# An antibody Fv against a BsuPI domain protein

The starting design is an antibody Fv that rests its heavy-chain CDR-H2 and CDR-H3 loops against an intracellular proteinase inhibitor BsuPI domain-containing protein from Paenibacillaceae. All structures and binding effects described here come from computation, and none has been measured.

Target: MNLDYEAKVVFIPETGKRGERVTMKVDYENVDPSESDRSVLRISEYGIYDVMKKEGDRSFSWSYSIPWEAPLRTYEIEVYVLDAQGNKGPIQSVRYQVSG

Starting design: VH: EVQLVESGAEVKKPGSSVKVSCKASGGSFRAAPFSWVRQAPGQGLEWMGRIFLLFDSLRYAQKFQGRVTITADESTSTAYMELSSLRSEDTAVYYCARLDLSSTDPDQYYWGQGTTVTVSS VL: QSALTQPASVSGSLGQSVTISCTGTSSEVGDLKRVSWYQQHPGKAPNLMIYDSNRASGVSNRFSGSKSGNTASLTISGLQAEDEADYYCSSDDEDPLYVFGGGTKLTVL

Backbone model:
């Protein structure tokens, strides 16, 4: 697996409000399609681990309806690839703000 | 796939209590909220309360405050709703509902099959 | 914390269109949150039909939702016998999960 791969992450909308749905899209660059079998989303502070929906060879998405119970803060969200054998790539971290 | 199985039908006397269980299978139990909704015969849906273990949150509808107790047991993946001081007006089908975190449709829920509670003297 | 108001019943003939209204205060419908629509057949749990003017996955394009001011509307075109059911609007606002409309019984003639 190429250890120099990059995750390009986009949130739609770019910042979140409780009661709204957010979609996160991830495109991995500099990784062979055979090495990007799955993508994992992880929010370690809350023990969240989800396998993302595959949209293309290196493209993935994840959606969530932001609950009213969610604290108003910036969340650190981790993403990484898994290959077909379950080998984990380097973790890429991004931040997402829930402001209202 | 997530499934919710509720406890069986109950016949209760006025003044007593009922505790309905909702066992979840599939998915992460703590990571989605569980709601309780009831429906009296010929009447509409009525939200009773919600528990969300991930954020340590418990909310009740004002109408039921003081009579309803919602709990959950993470080790058995079971949510509970207890309604005390039962009256004939509490005769209804009681549903548990759990947010479907995997759905692309917001507000998609898994629903239990419903528990009929009959309160009669 | 106003309830959402729906007509108690509506009816239409096969092949016609009907519209079911859902009215709240401006803070509940127009200002606060999305409005969802659920279909319920007798003895069954509710099914999500519309989320904020979008059809839920697998729902016929005969169903559509809209919102203007403090009123949300569910429109069902080309009425079919299986559309006969109870319909509920719901709003997910800051005091969450409390609000269902009173429900509307649709009769298909």
């Amino acid at each position: 697996m190429n250890l120099d791969y990059e995750a390009k992450v986009v949130f739609i909308p770019e910042t979140g409000k409780r009661g709204e749905r957010v979609t996160m899209k991830v495109d991995y660059e500099n990784v062979d399609p055979s090495e990007s079998d799955r993508s994992v989303l992880r929010i370690s502070e809350y023990g969240i681990y989800d396998v993302m929906k595959k949209e293309g060879d290196r493209s993935f998405s994840w959606s969530y309806s932001i609950p009213w119970e969610a604290p108003l803060r910036t969340y650190e969200i981790e993403v990484y690839v898994l290959d077909a054998q379950g080998n984990k790539g380097p973790i890429q971290s991004v931040r997402y703000q829930v402001s209202g | 796939e997530v499934q919710l199985v509720e406890s069986g039908a109950e016949v209760k006397k006025p003044g007593s209590s009922v505790k309905v269980s909702c066992k979840a299978s599939g998915g992460s139990f703590r990571a989605a909220p569980f709601s309780w909704v009831r429906q009296a015969p010929g009447q509409g849906l009525e939200w009773m309360g919600r528990i969300f273990l991930l954020f340590d949150s418990l909310r009740y509808a004002q109408k039921f405050q003081g009579r309803v107790t919602i709990t959950a047991d993470e080790s058995t993946s079971t949510a509970y709703m207890e309604l005390s001081s039962l009256r004939s007006e509490d005769t209804a089908v009681y549903y548990c509902a759990r947010l479907d975190l995997s759905s692309t449709d917001p507000d998609q829920y898994y629903w239990g099959q419903g528990t009929t509670v009959t309160v009669s003297s | 914390q106003s309830a959402l108001t729906q007509p108690a019943s509506v009816s239409g003939s096969l092949g016609q269109s009907v519209t079911i209204s859902c009215t709240g205060t401006s803070s509940e419908v127009g200002d606060l949150k999305r409005v969802s629509w659920y279909q319920q057949h007798p003895g069954k749990a509710p099914n999500l039909m519309i989320y904020d003017s979008n059809r839920a996955s697998g729902v016929s394009n005969r169903f559509s939702g809209s919102k203007s001011g403090n009123t949300a509307s569910l429109t069902i075109s080309g009425l079919q016998a299986e559309d006969e059911a109870d319909y509920y609007c719901s709003s997910d606002d800051e005091d969450p999960l409390y609000v269902f409309g009173g429900g509307t019984k649709l009769t298909v003639l």

Numbering is sequential along each chain. Antibody residues are marked heavy or light; unmarked residues belong to the target.

In CDR-H2, heavy Phe52 and Phe55 cover the target loop running from Pro67 to Pro71, while heavy Arg50 forms a salt bridge with Glu69. CDR-H3 lies against Tyr64 and Arg21, and the light chain reaches Gly19 and Trp68. Each candidate is built from and compared with the baseline, the best design so far.

## CDR-H2 and the surroundings of Glu69

Swapping heavy serine 57 to proline gives a far poorer predicted binder. The serine sits against Glu69, and the candidate cannot be placed reliably. Proline restricts the backbone and may distort this loop.

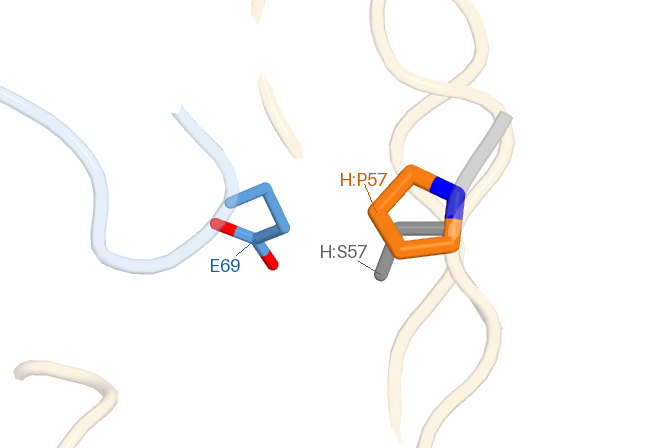
Heavy serine 57 to proline, overlaid on the baseline pose near Glu69, with the old side chain gray, the new one orange and the target residue blue. The close-ups each come from a single predicted structure, whose polar contacts are dashed; a bond that most other predictions lack is treated as absent in the text.

Heavy arginine 50 to tyrosine, light arginine 34 to valine and light glutamate 94 to methionine are together computed to be unfavorable. The original side chains supply the Glu69 salt bridge, a hydrogen bond to the Gly19 backbone and contact with Trp68, respectively. Losing the charge pair is a plausible cost, but the new pose is uncertain.

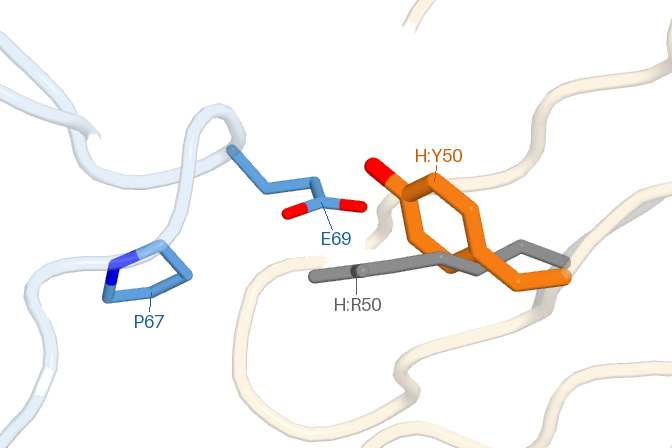
Heavy arginine 50 to tyrosine, overlaid on the baseline pose beside Pro67 and Glu69.

With heavy phenylalanine 55 to arginine, heavy serine 103 to tryptophan and heavy threonine 104 to isoleucine, the predicted effect is strongly negative. The phenylalanine spans Tyr46, Pro67, Glu69, Ala70 and Pro71; the other two residues hydrogen-bond to Arg21 through their backbones. No dependable pose emerges, though a charge would seem ill suited to the ring's largely nonpolar patch.

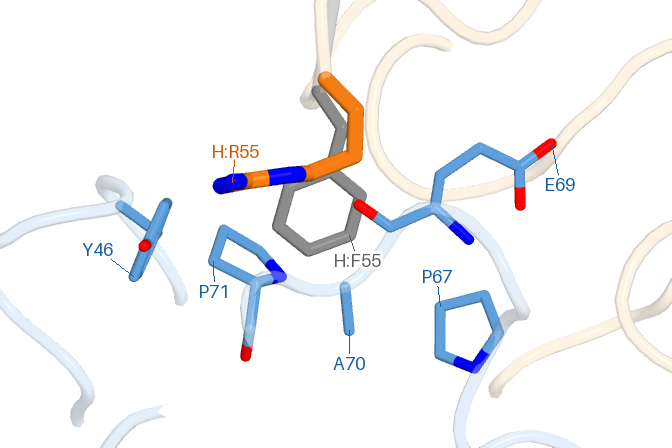
Heavy phenylalanine 55 to arginine, overlaid on the baseline pose among Tyr46, Pro67, Glu69, Ala70 and Pro71.

## CDR-H3 and its neighboring loops

A candidate combining heavy aspartate 105 to phenylalanine, light tyrosine 51 to aspartate and light glutamate 94 to tyrosine is far more likely to bind, by the model, and becomes the baseline. Heavy Phe105 lies against Arg21, which the aspartate only grazes. Light position 94 gives up Trp68, and light position 51, in the framework, has no stable contact either way.

Elsewhere, heavy Arg30 gains a hydrogen bond to the Tyr46 backbone, and the heavy Ser102 backbone gains one to Arg21. A closer fit around Arg21 may explain the gain, but no swap can be credited alone.

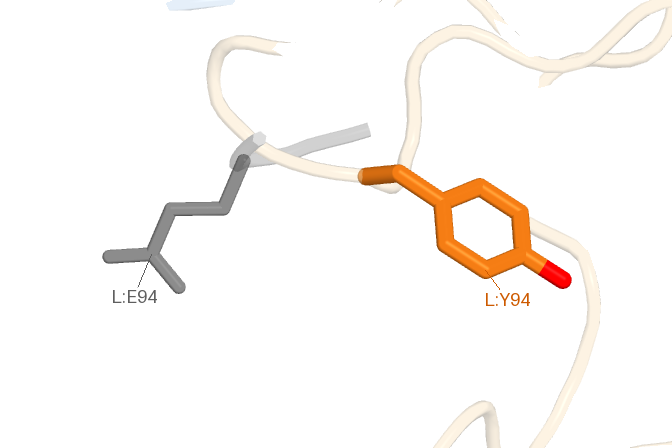
Light glutamate 94 to tyrosine, with the old binder overlaid on the new pose and no target residue near enough to draw.

Changing heavy phenylalanine 52 to isoleucine, heavy leucine 101 to isoleucine and light aspartate 95 to threonine is computed to be very unfavorable. In the baseline, heavy Phe52 covers Pro67 and Glu69, while heavy Leu101 touches Tyr64, Ser65 and Pro67 and shares a backbone hydrogen bond with Ser65. Light Asp95 has no lasting contact. Losing the aromatic face may matter, but the candidate's placement is too doubtful to tell.

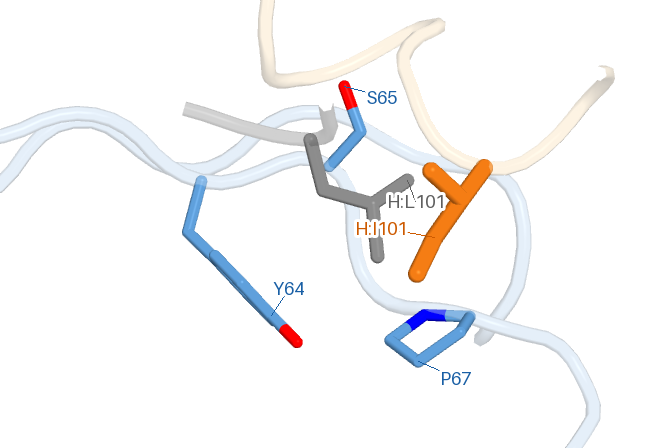
Heavy leucine 101 to isoleucine, overlaid on the baseline pose beside Tyr64, Ser65 and Pro67.

Heavy serine 57 to histidine, heavy leucine 101 to tyrosine and light aspartate 95 to arginine yield a much poorer predicted binder. Rings replace smaller side chains beside Glu69 and Tyr64, and CDR-L3 undergoes a charge reversal. Crowding is possible, although there is no trustworthy pose to confirm it.

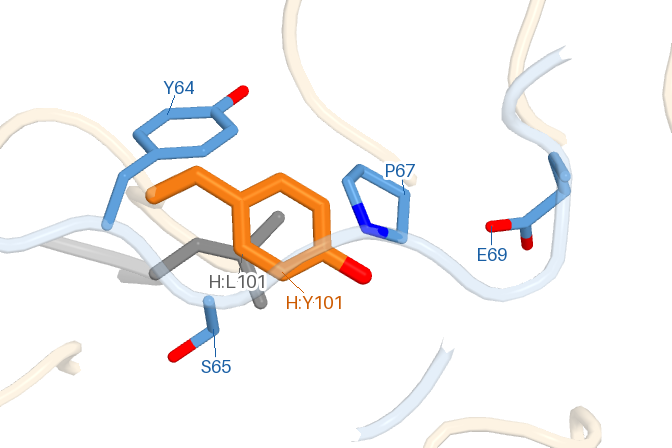
Heavy leucine 101 to tyrosine near Tyr64, Ser65, Pro67 and Glu69.

Four heavy-chain swaps, arginine 50 to histidine, phenylalanine 55 to serine, leucine 101 to glutamate and serine 102 to asparagine, leave the Fv far less likely to bind, by the model. They remove the charged partner of Glu69 and two hydrophobic contact residues, and alter a residue whose backbone bonds to Arg21. The pose is unresolved, as is each swap's share of the loss.

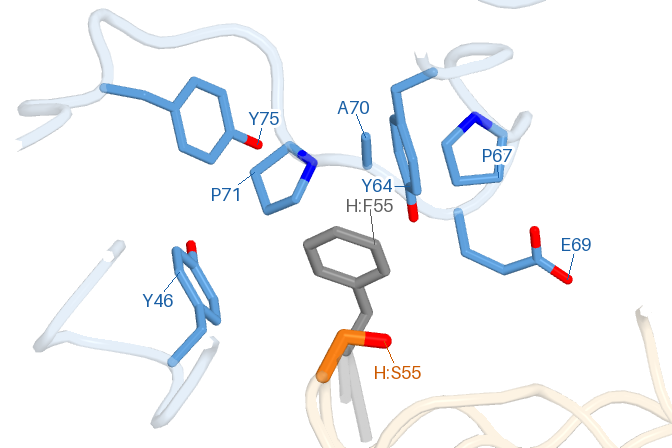
Heavy phenylalanine 55 to serine, overlaid on the baseline pose near residues including Tyr46, Pro67 and Pro71.

On its own, heavy phenylalanine 55 to methionine has a large negative predicted effect. The Fv adopts a different pose, with the methionine against Ile48 and Tyr64 instead of Tyr46 and the Pro67 loop. Hydrophobicity alone appears insufficient here; the flat, rigid shape of phenylalanine probably matters too.

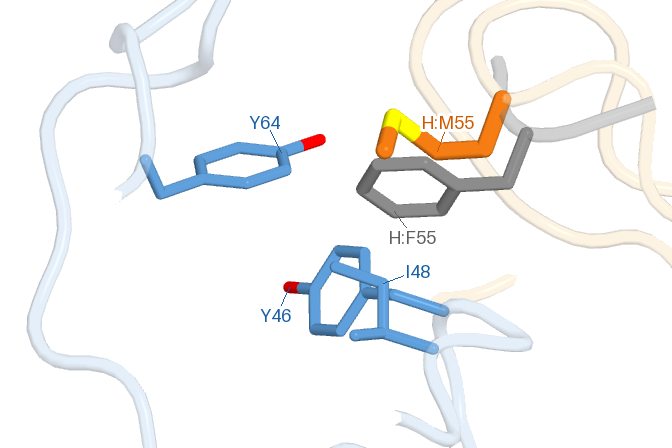
Heavy phenylalanine 55 to methionine near Tyr46, Ile48 and Tyr64, with the old binder overlaid on the new pose.

## Around Arg18, Arg21 and Trp68

Heavy alanine 32 to serine, heavy phenylalanine 105 to glycine, light aspartate 93 to threonine and light tyrosine 94 to glutamate produce a better predicted binder, and all four carry forward. The restored light Glu94 forms a salt bridge with Arg18 and rests on Trp68, which light Asp92 now contacts and light Thr93 brushes. Heavy Ser32, like the alanine, makes no stable contact.

Heavy Gly105 trades ring packing for a backbone hydrogen bond to Arg21, while heavy Ser103 settles against Trp62 and pairs backbones with Ser63. Together the gains seem to outweigh the lost hydrogen bonds from heavy Arg30 to Tyr46 and from heavy Leu101 to Ser65.

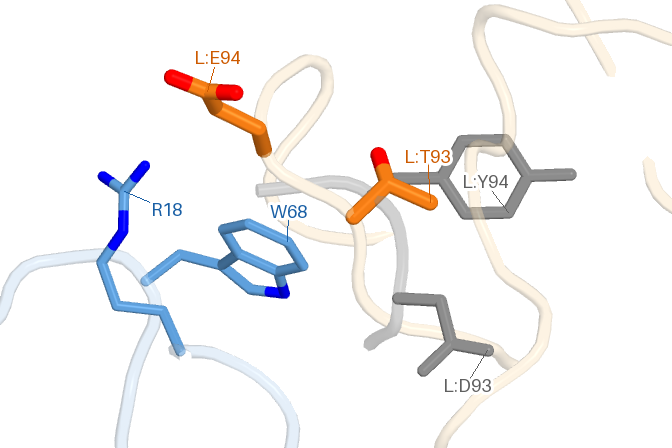
Light tyrosine 94 to glutamate and light aspartate 93 to threonine near Arg18 and Trp68, with the old binder overlaid on the new pose.

For heavy phenylalanine 55 to tryptophan, heavy serine 102 to histidine and light glutamate 94 to methionine, the predicted effect is sharply negative. The tryptophan keeps the phenylalanine's partners. Heavy His102, however, exchanges the backbone bond to Arg21 for contact with Tyr64, and light Met94 loses the Arg18 bridge and only skims Trp68. Light Leu97 also leaves Trp68. These losses could explain the result, without clearing the larger ring of blame.

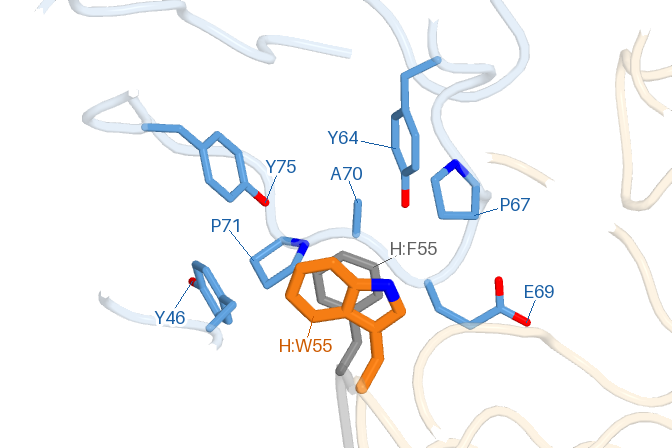
Heavy phenylalanine 55 to tryptophan among residues including Tyr46, Pro67, Glu69 and Pro71.

Swapping heavy arginine 59 to glycine, heavy serine 103 to arginine, light arginine 34 to glutamine and light glutamate 94 to arginine is computed to be highly unfavorable. Light Arg94 puts a positive charge beside Arg18, where repulsion is likely. Heavy Arg103 abandons Trp62 and Ser63 and merely grazes Asp50 and Tyr64, and heavy Gly59 drops a faint Trp68 contact. The pose shifts, breaking the bonds from heavy Ser102 and Gly105 to Arg21. New contacts, including a hydrogen bond from light Gln34 to Ser65, apparently cannot compensate.

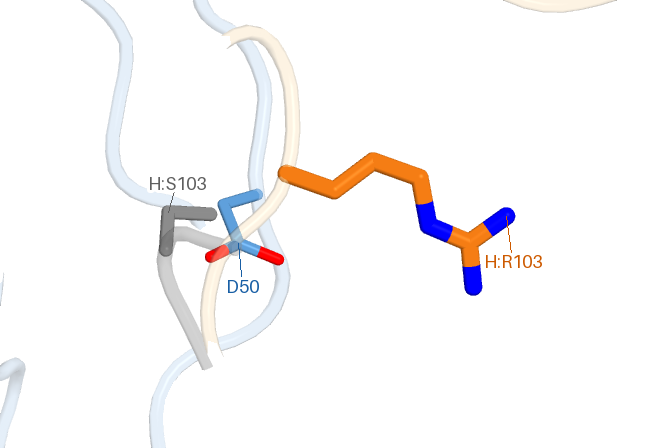
Heavy serine 103 to arginine near Asp50, with the old binder overlaid on the new pose.

Heavy serine 102 to arginine, heavy aspartate 107 to threonine and light lysine 33 to valine have a roughly neutral predicted effect, so the baseline stays. Heavy Arg102 gives up the backbone bond to Arg21 but gains a salt bridge with Asp50. Heavy Thr107 replaces the Arg21 salt bridge with a hydrogen bond, and light Val33 forfeits a bridge to Glu20. Backbone pairing of heavy Ser103 with Ser63 gives way to that of heavy Leu101 with Ser65. Gains and losses seem to cancel.

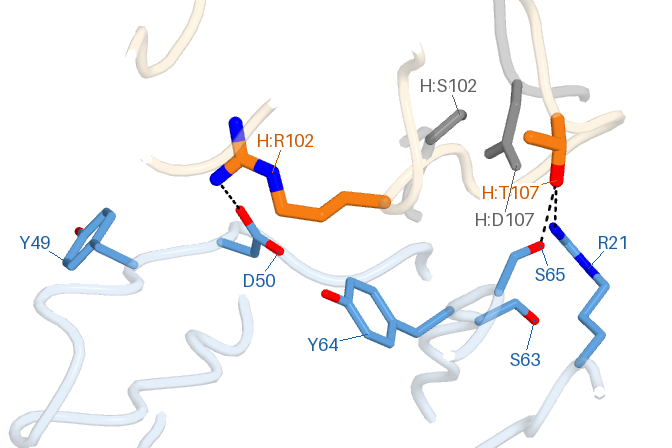
Heavy serine 102 to arginine and heavy aspartate 107 to threonine near residues including Arg21, Asp50, Tyr64 and Ser65.

## The Tyr64 strand and CDR-L3

Alone, heavy leucine 101 to isoleucine makes the Fv more likely to bind, by the model, and enters the baseline. The isoleucine keeps Tyr64 and adds Ser65, although light Asp92 loosens from Trp68. Branching nearer the backbone may fit this strand more closely. The earlier candidate containing this swap probably suffers from its other swaps or its different baseline.

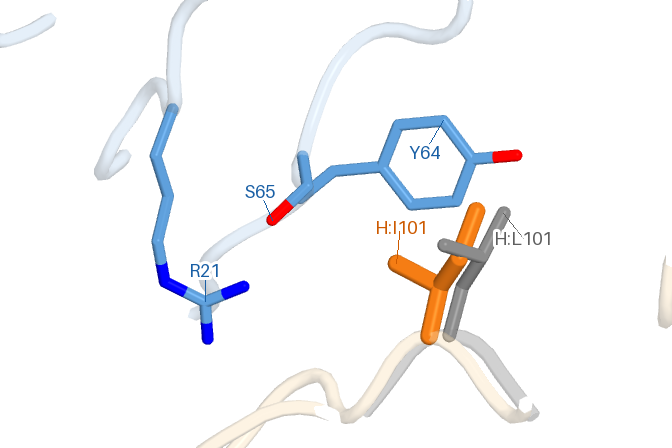
Heavy leucine 101 to isoleucine beside Arg21, Tyr64 and Ser65.

Combining heavy serine 57 to aspartate, heavy isoleucine 101 to phenylalanine and light aspartate 92 to proline gives a far poorer predicted binder. Heavy Phe101 extends to Pro67, and light Pro92 meets Trp68 as light Glu94 loses it. Heavy Asp57 brings a negative charge against Glu69, a likely penalty that extra packing may not repay.

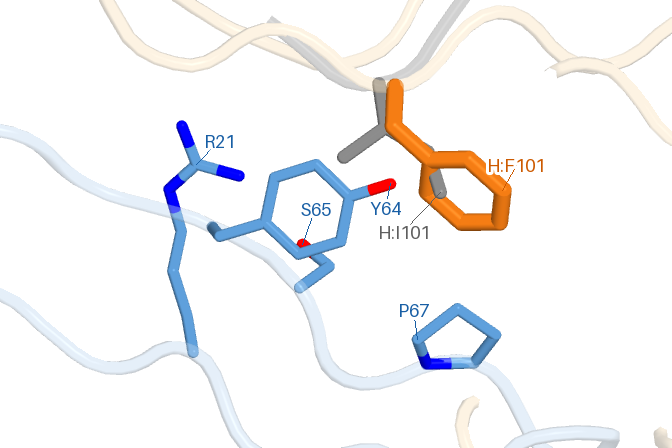
Heavy isoleucine 101 to phenylalanine beside Arg21, Tyr64, Ser65 and Pro67.

Heavy isoleucine 101 to tyrosine, light lysine 33 to tyrosine, light leucine 97 to arginine and light tyrosine 98 to glutamate are jointly computed to be unfavorable. Heavy Tyr101 adds Pro67, and light Tyr33 and Asp92 move against Trp68. Light position 98 still lacks a stable contact. Light Arg97 loses the leucine's hold on Trp68 and Glu69, one possible source of the decline.

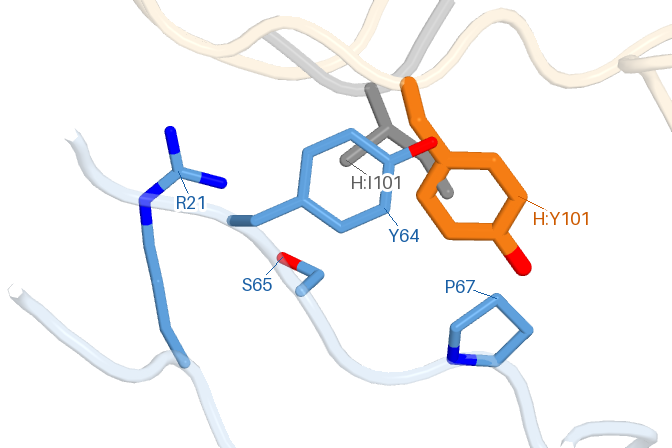
Heavy isoleucine 101 to tyrosine beside Arg21, Tyr64, Ser65 and Pro67.

## The whole interface

The best design is the candidate made by the lone swap of heavy leucine 101 to isoleucine. It is a far better predicted binder than the start, with a confidently modelled interface, and differs from it at heavy Ser32, Ile101 and Gly105 and light Asp51 and Thr93.

Final design: VH: EVQLVESGAEVKKPGSSVKVSCKASGGSFRASPFSWVRQAPGQGLEWMGRIFLLFDSLRYAQKFQGRVTITADESTSTAYMELSSLRSEDTAVYYCARLDISSTGPDQYYWGQGTTVTVSS VL: QSALTQPASVSGSLGQSVTISCTGTSSEVGDLKRVSWYQQHPGKAPNLMIDDSNRASGVSNRFSGSKSGNTASLTISGLQAEDEADYYCSSDTEDPLYVFGGGTKLTVL

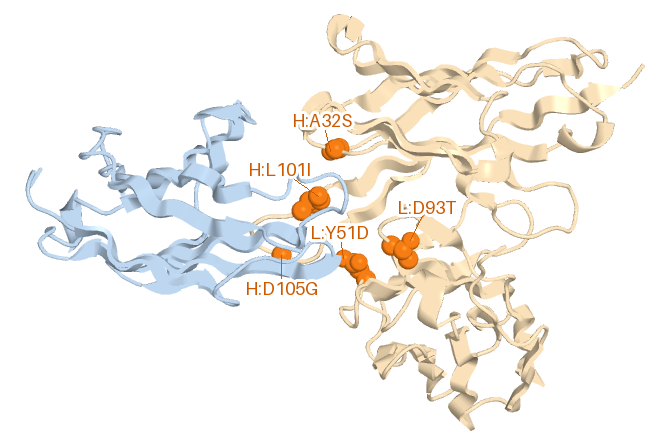
The final complex, with the target pale blue, the binder pale orange and side chains that differ from the start as orange spheres.

In CDR-H2, the predictions favor phenylalanine at heavy 55, over Tyr46 and the Pro67 loop. Less directly, they support phenylalanine at heavy 52, with arginine at heavy 50 and a small, neutral serine at heavy 57 facing Glu69.

In CDR-H3, they favor isoleucine at heavy 101 against Tyr64 and Ser65. Small residues at heavy 102, 103 and 105 accompany backbone bonds to Arg21 and Ser63, and heavy Asp107 pairs with Arg21, although an alternative network using Asp50 fares about equally. The preferred light chain offers glutamate at 94 to Arg18 and leucine at 97 to Trp68.

The predictions argue most clearly against methionine at heavy 55 and proline at heavy 57. Combined swaps also suggest avoiding like charges beside Glu69 or Arg18, polar side chains at heavy 55 and aromatic rings at heavy 101.